# Fitting a helical minibinder to the loops of a metal-sulfur cluster biosynthetic enzyme

A surface built mostly from loops poses an awkward chemical problem. On this metal-sulfur cluster biosynthetic enzyme, prolines, isoleucines and a tryptophan lay among acidic side chains and exposed backbone, so a binder had to cover nonpolar patches without stranding polar groups. Nothing here was measured; every structure and outcome is a computed prediction.

Target sequence: MVTKEDVMEVLKKCYDPEIPINIVDLRLVYDVDVEGDQANIKMTLTTPGCPMAAMILDNIKQKVESIDGIKKAEIELVWDPPWTPDRISKNAKND

Starting binder, 82 residues: SLAERAERLLRRELRYLQRAYRDLRNGEASPEDKDEWRRAANEIMAILQRIWPYLSPEGQRVLRRVERMVIMVVLEILRNEQ

A model of the two together, with the target as the first chain:
């Protein structure tokens, strides 16, 4: 059974190609839920309207859908609360 | 023009953050400097989030460089606190 922790480990391998830190350590992921074979991801980006947004989200979707037991990943992109640099934690060094 | 003024602002912030990053890397940052740069990083990011729709493609490329440096400065401050 795929857990949300399994999904989080995959998300730690995803990043905005312009930023040298993964999206989990950057605190872009607000919530992860797994319902059967579907992963639901609530996340943001550092700047609204990033021209790379679609590519970044597609890459994340593909990596999560590659998890054995996951058939579909849905990403809800949210802008409230807006991301701030204060969200970055000391655990960002895990990379 | 507005686009040119916005780009000049972004380049000033980029240079400011690059100097801060260098000082942090070299162990030359006081606690007061780190507090200032943490506040500046948040202020700069808020500006980036408001101005991005008004920038030319070149301005957006500079914005991404500033964004990267905001993150690099914050990470280096956190590393220095250990």
């Amino acid at each position: 059974m795929v857990t949300k922790e399994d999904v989080m480990e995959v998300l730690k391998k995803c990043y905005d190609p312009e930023i040298p830190i993964n999206i989990v350590d950057l605190r872009l992921v607000y919530d992860v839920d797994v319902e059967g074979d579907q992963a639901n991801i609530k996340m943001t980006l550092t700047t609204p309207g990033c021209p790379m947004a679609a590519m970044i989200l597609d890459n994340i979707k593909q990596k999560v859908e590659s998890i054995d037991g996951i058939k579909k990943a849905e990403i809800e992109l949210v802008w409230d609360p807006p991301w701030t640099p204060d969200r970055i934690s000391k655990n960002a060094k895990n990379d | 023009s507005l686009a040119e003024r916005a780009e000049r602002l972004l380049r000033r912030e980029l240079r400011y953050l690059q100097r801060a990053y260098r000082d942090l890397r070299n162990g030359e940052a006081s606690p007061e400097d780190k507090d200032e740069w943490r506040r500046a990083a948040n202020e700069i990011m808020a500006i980036l989030q408001r101005i991005w729709p008004y920038l030319s493609p070149e301005g957006q490329r500079v914005l991404r460089r500033v964004e990267r440096m905001v993150i690099m400065v914050v990470l280096e401050i956190l590393r220095n606190e250990q």

The binder met the target with helices 2 and 3. Each variant was built on and compared with the template, meaning the best design so far, initially the starting sequence.

## The nonpolar cluster and its rim

With N42→H and I71→F, predicted binding weakened sharply, and the binder could not be placed reliably. In the template, N42 on helix 2 had rested on target P85 and hydrogen-bonded to D86, while I71 on helix 3 sat among target I19, L26, W83 and I88. A phenyl ring may have been too bulky for that cluster, although the two replacements could not be separated.

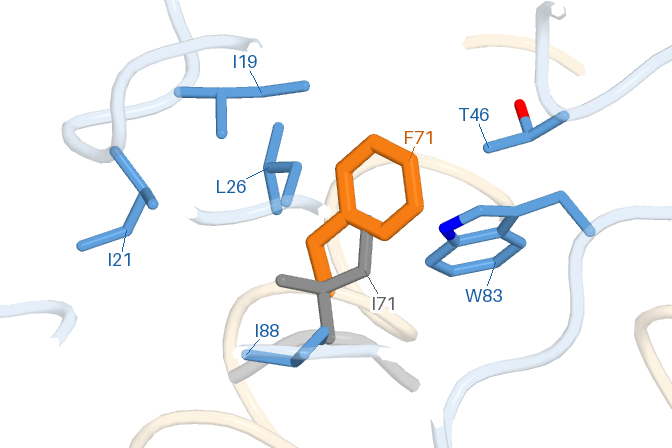
Binder I71→F, with the old side chain gray, the new one orange, and target residues including I19, L26, W83 and I88 blue. These views use one predicted model apiece and draw its polar contacts as dashes; some don't hold up in repeat predictions, and the text doesn't count them.

Modelled binding after Q49→I and I71→F was far worse than the template's, again without a trustworthy pose. Q49, on helix 2, had hydrogen-bonded to the backbone of target T46 and W83, which an isoleucine side chain cannot do. Suspicion also fell on F71, common to both variants.

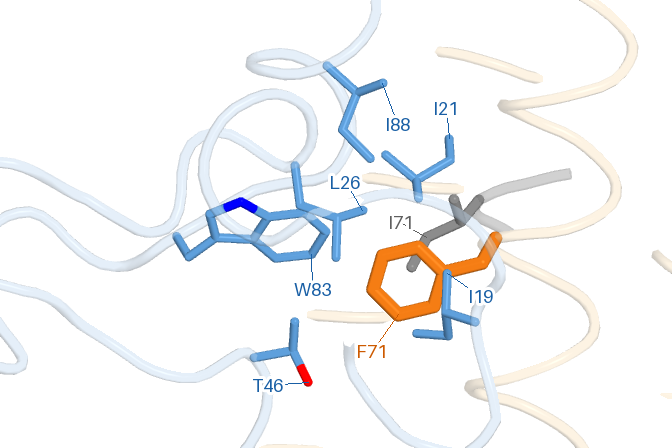
Binder I71→F among target I19, L26, W83 and I88.

The variant with L78→F and R79→Y was judged a worse binder in the prediction. Near the end of helix 3, L78 had leaned on target I88, whereas phenylalanine met S89 instead, perhaps a poorer partner for a nonpolar group. Neither residue at binder position 79 engaged the target steadily.

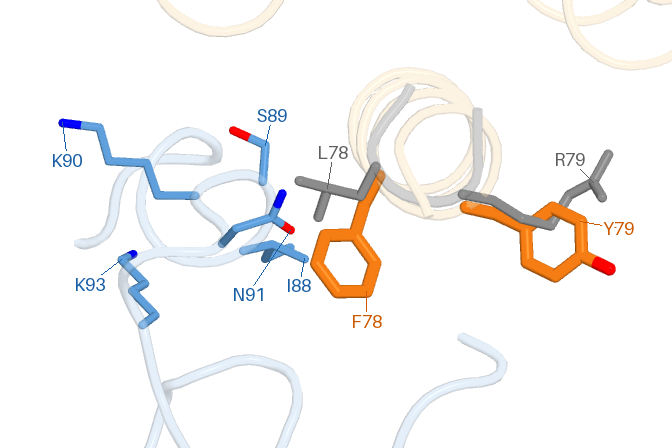
Binder L78→F and R79→Y near target I88, S89 and K90.

## The threonine loop and the acidic patch

The binder with Q49→W and E67→K was expected to bind less avidly than the template. W49 kept the backbone hydrogen bond to target T46 but gave up the one to W83. On helix 3, K67 preserved glutamate's hydrogen bonds to target T46 and T47 and added a salt bridge to E18, while binder R64 lost its bridge to target D16. The losses apparently outweighed the gains.

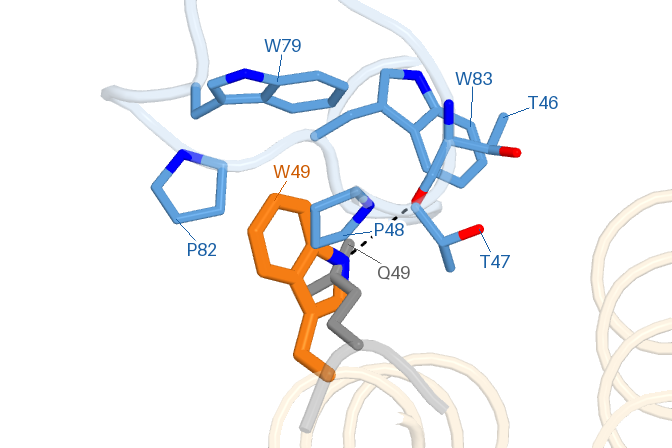
Binder Q49→W beside target T46, P48, P82 and W83.

In sum, M45→F with L75→V was a neutral change in the prediction, and was not retained. On helix 2, F45 kept methionine's contacts with target W83 and P85 and added T84. On helix 3, V75 kept leucine's contact with target I21 and added I88. Binder Q49 lost its bond to the target W83 backbone, possibly cancelling any benefit.

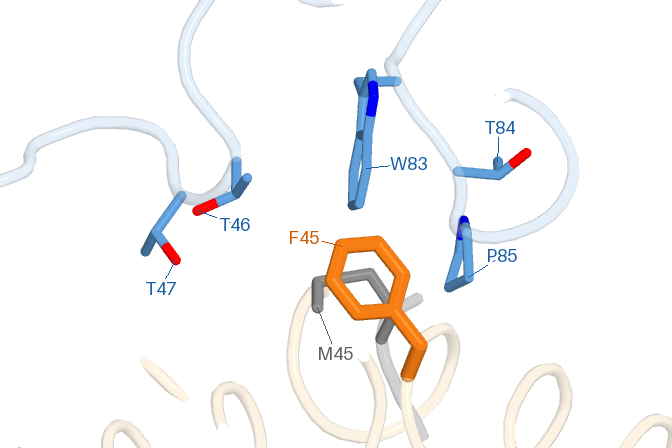
Binder M45→F beside target W83, T84 and P85.

Given E67→R and R68→P, the model expected essentially unaltered binding, so the template stayed. R67 kept a hydrogen bond to target T46 and bridged D16 and E18, while binder R64 switched from target D16 to E18. P68 met target I19, where arginine had only grazed E18 and P20. A positive charge at binder position 67 was thus tolerable here, perhaps because target D16 still had a partner.

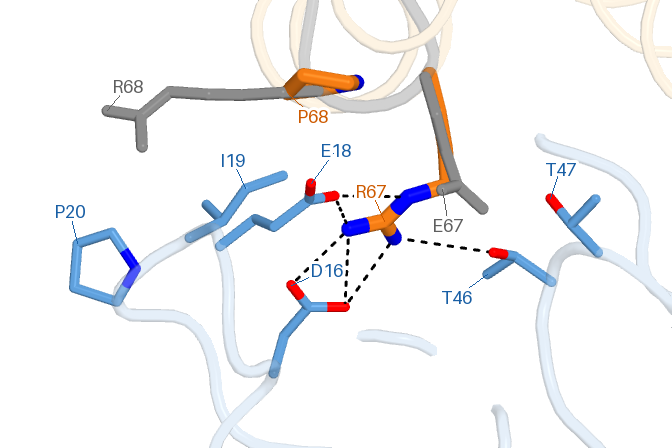
Binder E67→R and R68→P near target D16, E18, I19 and T46.

With L48→G and E67→K, computed binding weakened. K67 again paired with target E18 as binder R64 let go of target D16, and binder positions 49 and 67 both lost hydrogen bonds to target T46. Binder L48 had only brushed target T47, but glycine may also have loosened helix 2.

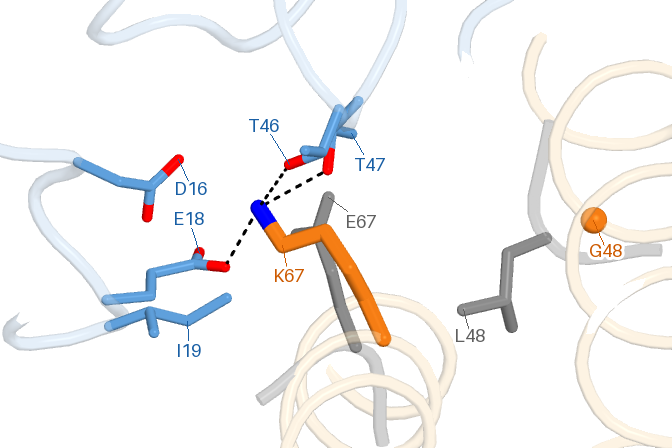
Binder E67→K and L48→G near target D16, E18, T46 and T47.

## The flanks and the outer surface

Predicted binding after N42→H and Q82→E was worse than the template's. H42 still hydrogen-bonded to target D86 but no longer lay against P85, and the binder's terminal residue lost its faint contact with target K90. Binder L78 also left target I88, and binder E67 came close to the like-charged target D16. Any of these could have contributed.

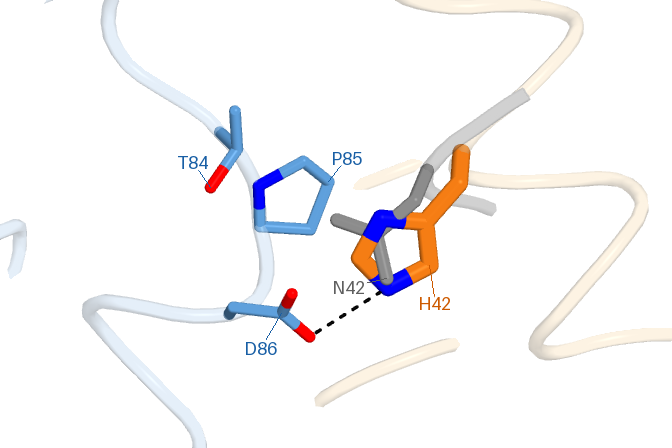
Binder N42→H beside target T84, P85 and D86.

The variant with N26→R and E32→A was judged about equivalent in modelled binding and was set aside. These positions, on helices 1 and 2 respectively, made no lasting target contact before or after.

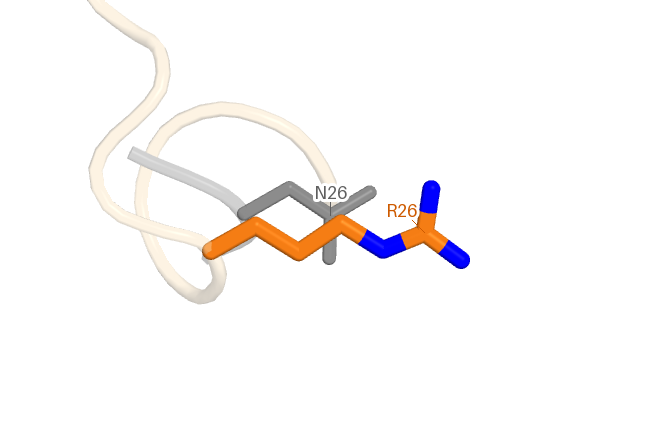
Binder N26→R, with no target residue near enough to be drawn.

The binder with N42→W and W52→F was expected to bind less avidly. W42 lay against target T84 and D86, without asparagine's hydrogen bond or P85 contact. Further along helix 2, W52 had covered target T47, P48 and G49 and hydrogen-bonded to the P48 backbone. Phenylalanine, which has no side-chain donor, left target P48 and reached C50 and P51. Both replacements traded a hydrogen bond for packing, plausibly a poor exchange.

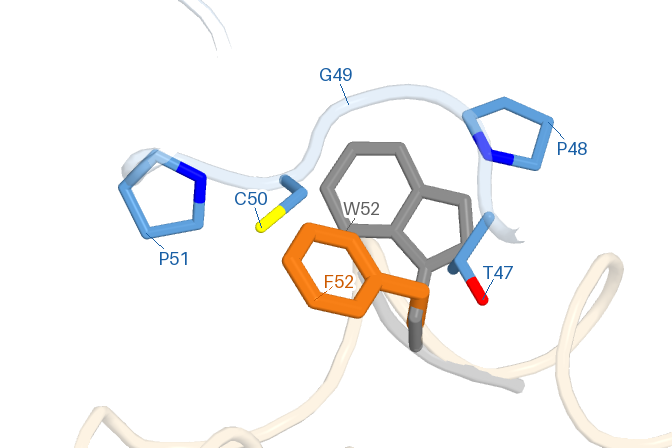
Binder W52→F along the target loop from T47 to P51.

Taken together, L48→Y and L78→D were a predicted setback. Y48 found no steady partner. D78 gave up target I88 for S89 and K90, hydrogen-bonding to the latter's backbone, and binder M45 lost target W83. As with phenylalanine, leaving target I88 may have been costly, though neither replacement at position 78 was tested alone.

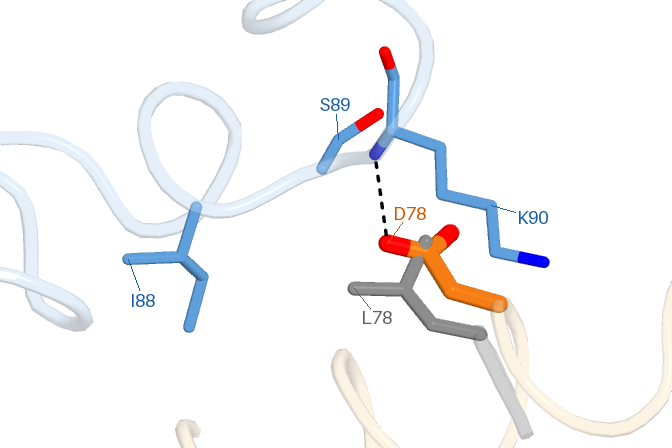
Binder L78→D beside target I88, S89 and K90.

## The contact face of helix 3

Given I71→W alone, the model expected greatly diminished binding and found no dependable arrangement of the complex. This isolated binder position 71. The likeliest reading was that the hollow between target I19, L26, W83 and I88 accommodated isoleucine but not an aromatic ring, which also fitted both F71 variants.

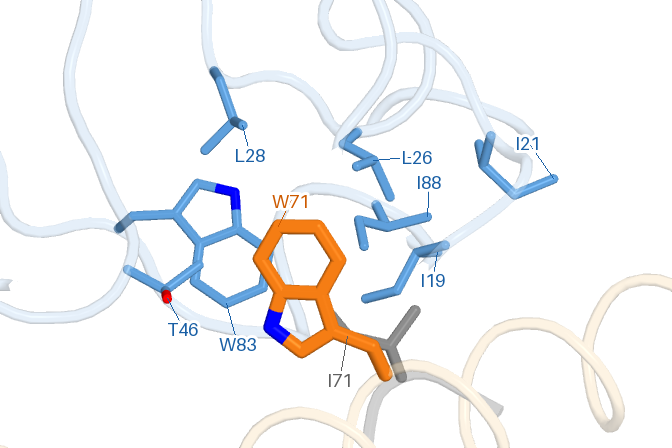
Binder I71→W among target I19, L26, W83 and I88.

With A3→P and Q60→M, predicted binding improved, and this variant became the template. Q60 had lacked a stable partner, whereas methionine settled against target P51, a natural match for its flexible, nonpolar chain. Binder L63 gained packing with target T47 and binder E67 a bond to that residue's backbone, although binder Q49 slipped off target P48. Position 3, on helix 1, stayed out of the interface, making M60 the likelier but unproven cause.

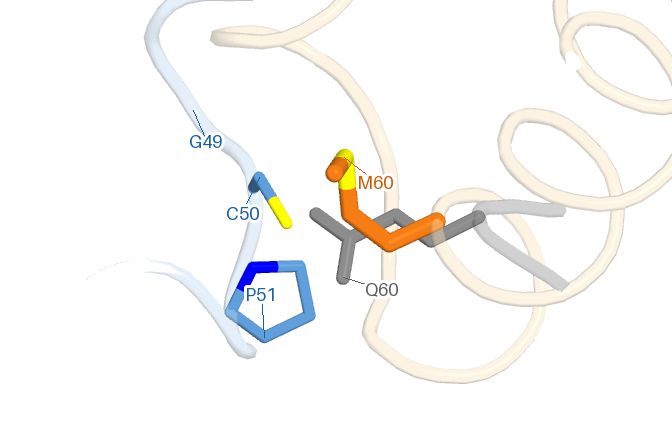
Binder Q60→M near target G49, C50 and P51.

Computed binding after L48→I and R64→E was worse than that of the new template. R64 had bridged target D16 and lain against E18 and C50, while glutamate merely skimmed P51. An acid facing this acidic patch was probably repelled. Binder I48 made no steady contact, and binder Q49 lost its bond to the target T46 backbone.

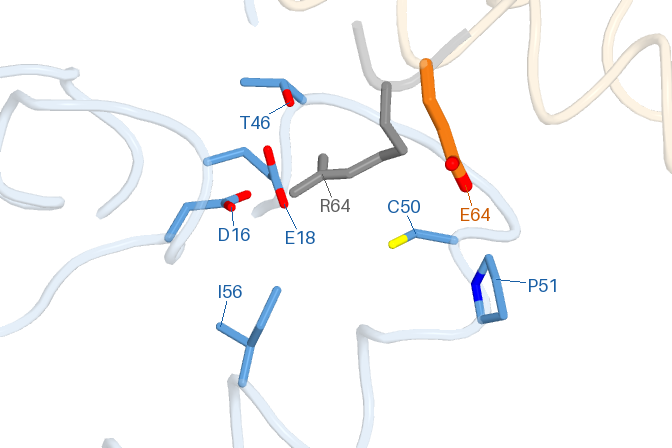
Binder R64→E near target D16, E18, C50 and P51.

## Around target W83, P85 and I21

The M45→I variant was judged better in predicted binding and became the template. Isoleucine gave up methionine's contact with target T46 but held W83 and P85, and binder Q49 regained target P48. As the only replacement, it earned the credit. Its compact, less mobile side chain may have fitted against the two rings at a smaller cost in freedom.

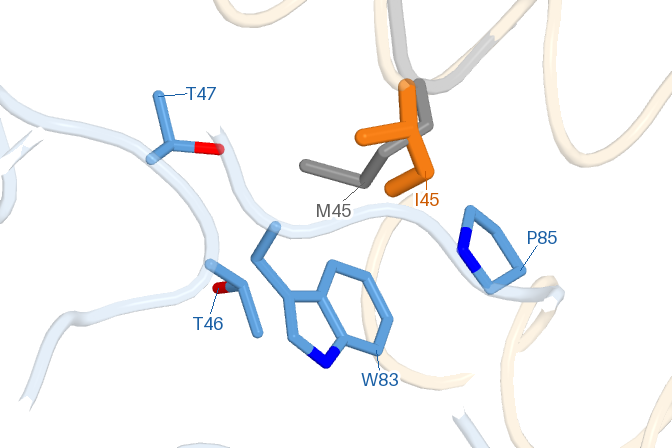
Binder M45→I beside target T46, W83 and P85.

The binder with I45→M and N80→Q was expected to bind less avidly than the template, so I45 stayed. Methionine reached target T46 again, and binder M60 made contact with target P51, while position 80 on helix 3 engaged nothing steadily either way. The reversal supported isoleucine at position 45 and showed that extra contacts need not help.

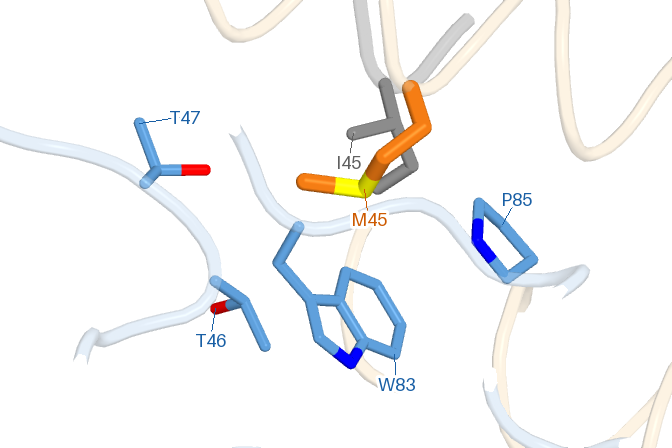
Binder I45→M beside target T46, W83 and P85.

On balance, N26→R with L75→V was a predicted improvement, and both were kept. V75 held leucine's contact with target I21 and added A92, while binder R26 remained away from the target. Each replacement had appeared in a neutral variant, with a different companion and template. The new contact may have helped, but the contacts did not settle the cause.

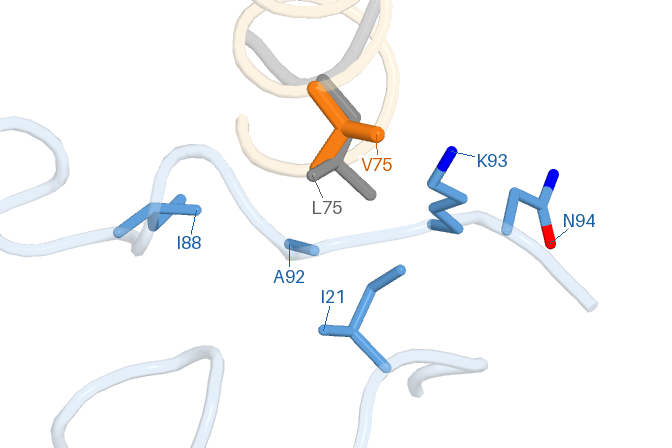
Binder L75→V near target I21, I88 and A92.

## The whole interface

That variant was the best overall, carrying A3→P, N26→R, M45→I, Q60→M and L75→V. It was predicted to bind far better than the start, with a confidently modelled interface.

Final sequence: SLPERAERLLRRELRYLQRAYRDLRRGEASPEDKDEWRRAANEIIAILQRIWPYLSPEGMRVLRRVERMVIMVVVEILRNEQ

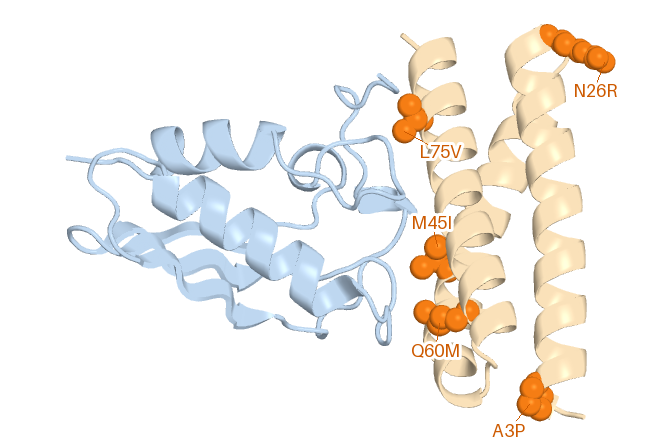
The final complex, with the target pale blue, the binder pale orange, and side chains that differ from the start as orange spheres.

The predictions favored aliphatic side chains on the target's nonpolar patches. The evidence was clearest for binder I71, in the cluster around target I19 and W83, and binder I45, against target W83 and P85. Paired replacements gave softer support to M60 on target P51, V75 on target I21 and A92, and L78 on target I88.

Around these, the favored designs kept hydrogen-bonding side chains: N42 for target D86, Q49 for the backbone of target T46 and W83, and E67 for target T46 and T47. They also kept a positive R64 opposite target D16, and the broad ring of W52 over target T47 to G49, although its hydrogen bond was absent from the final model.

Above all, the predictions argued against an aromatic residue at binder position 71. More tentatively, they disfavored an acid at 64, lysine at 67, rings at 42, phenylalanine or aspartate at 78, and larger side chains that gained packing at the expense of hydrogen bonds.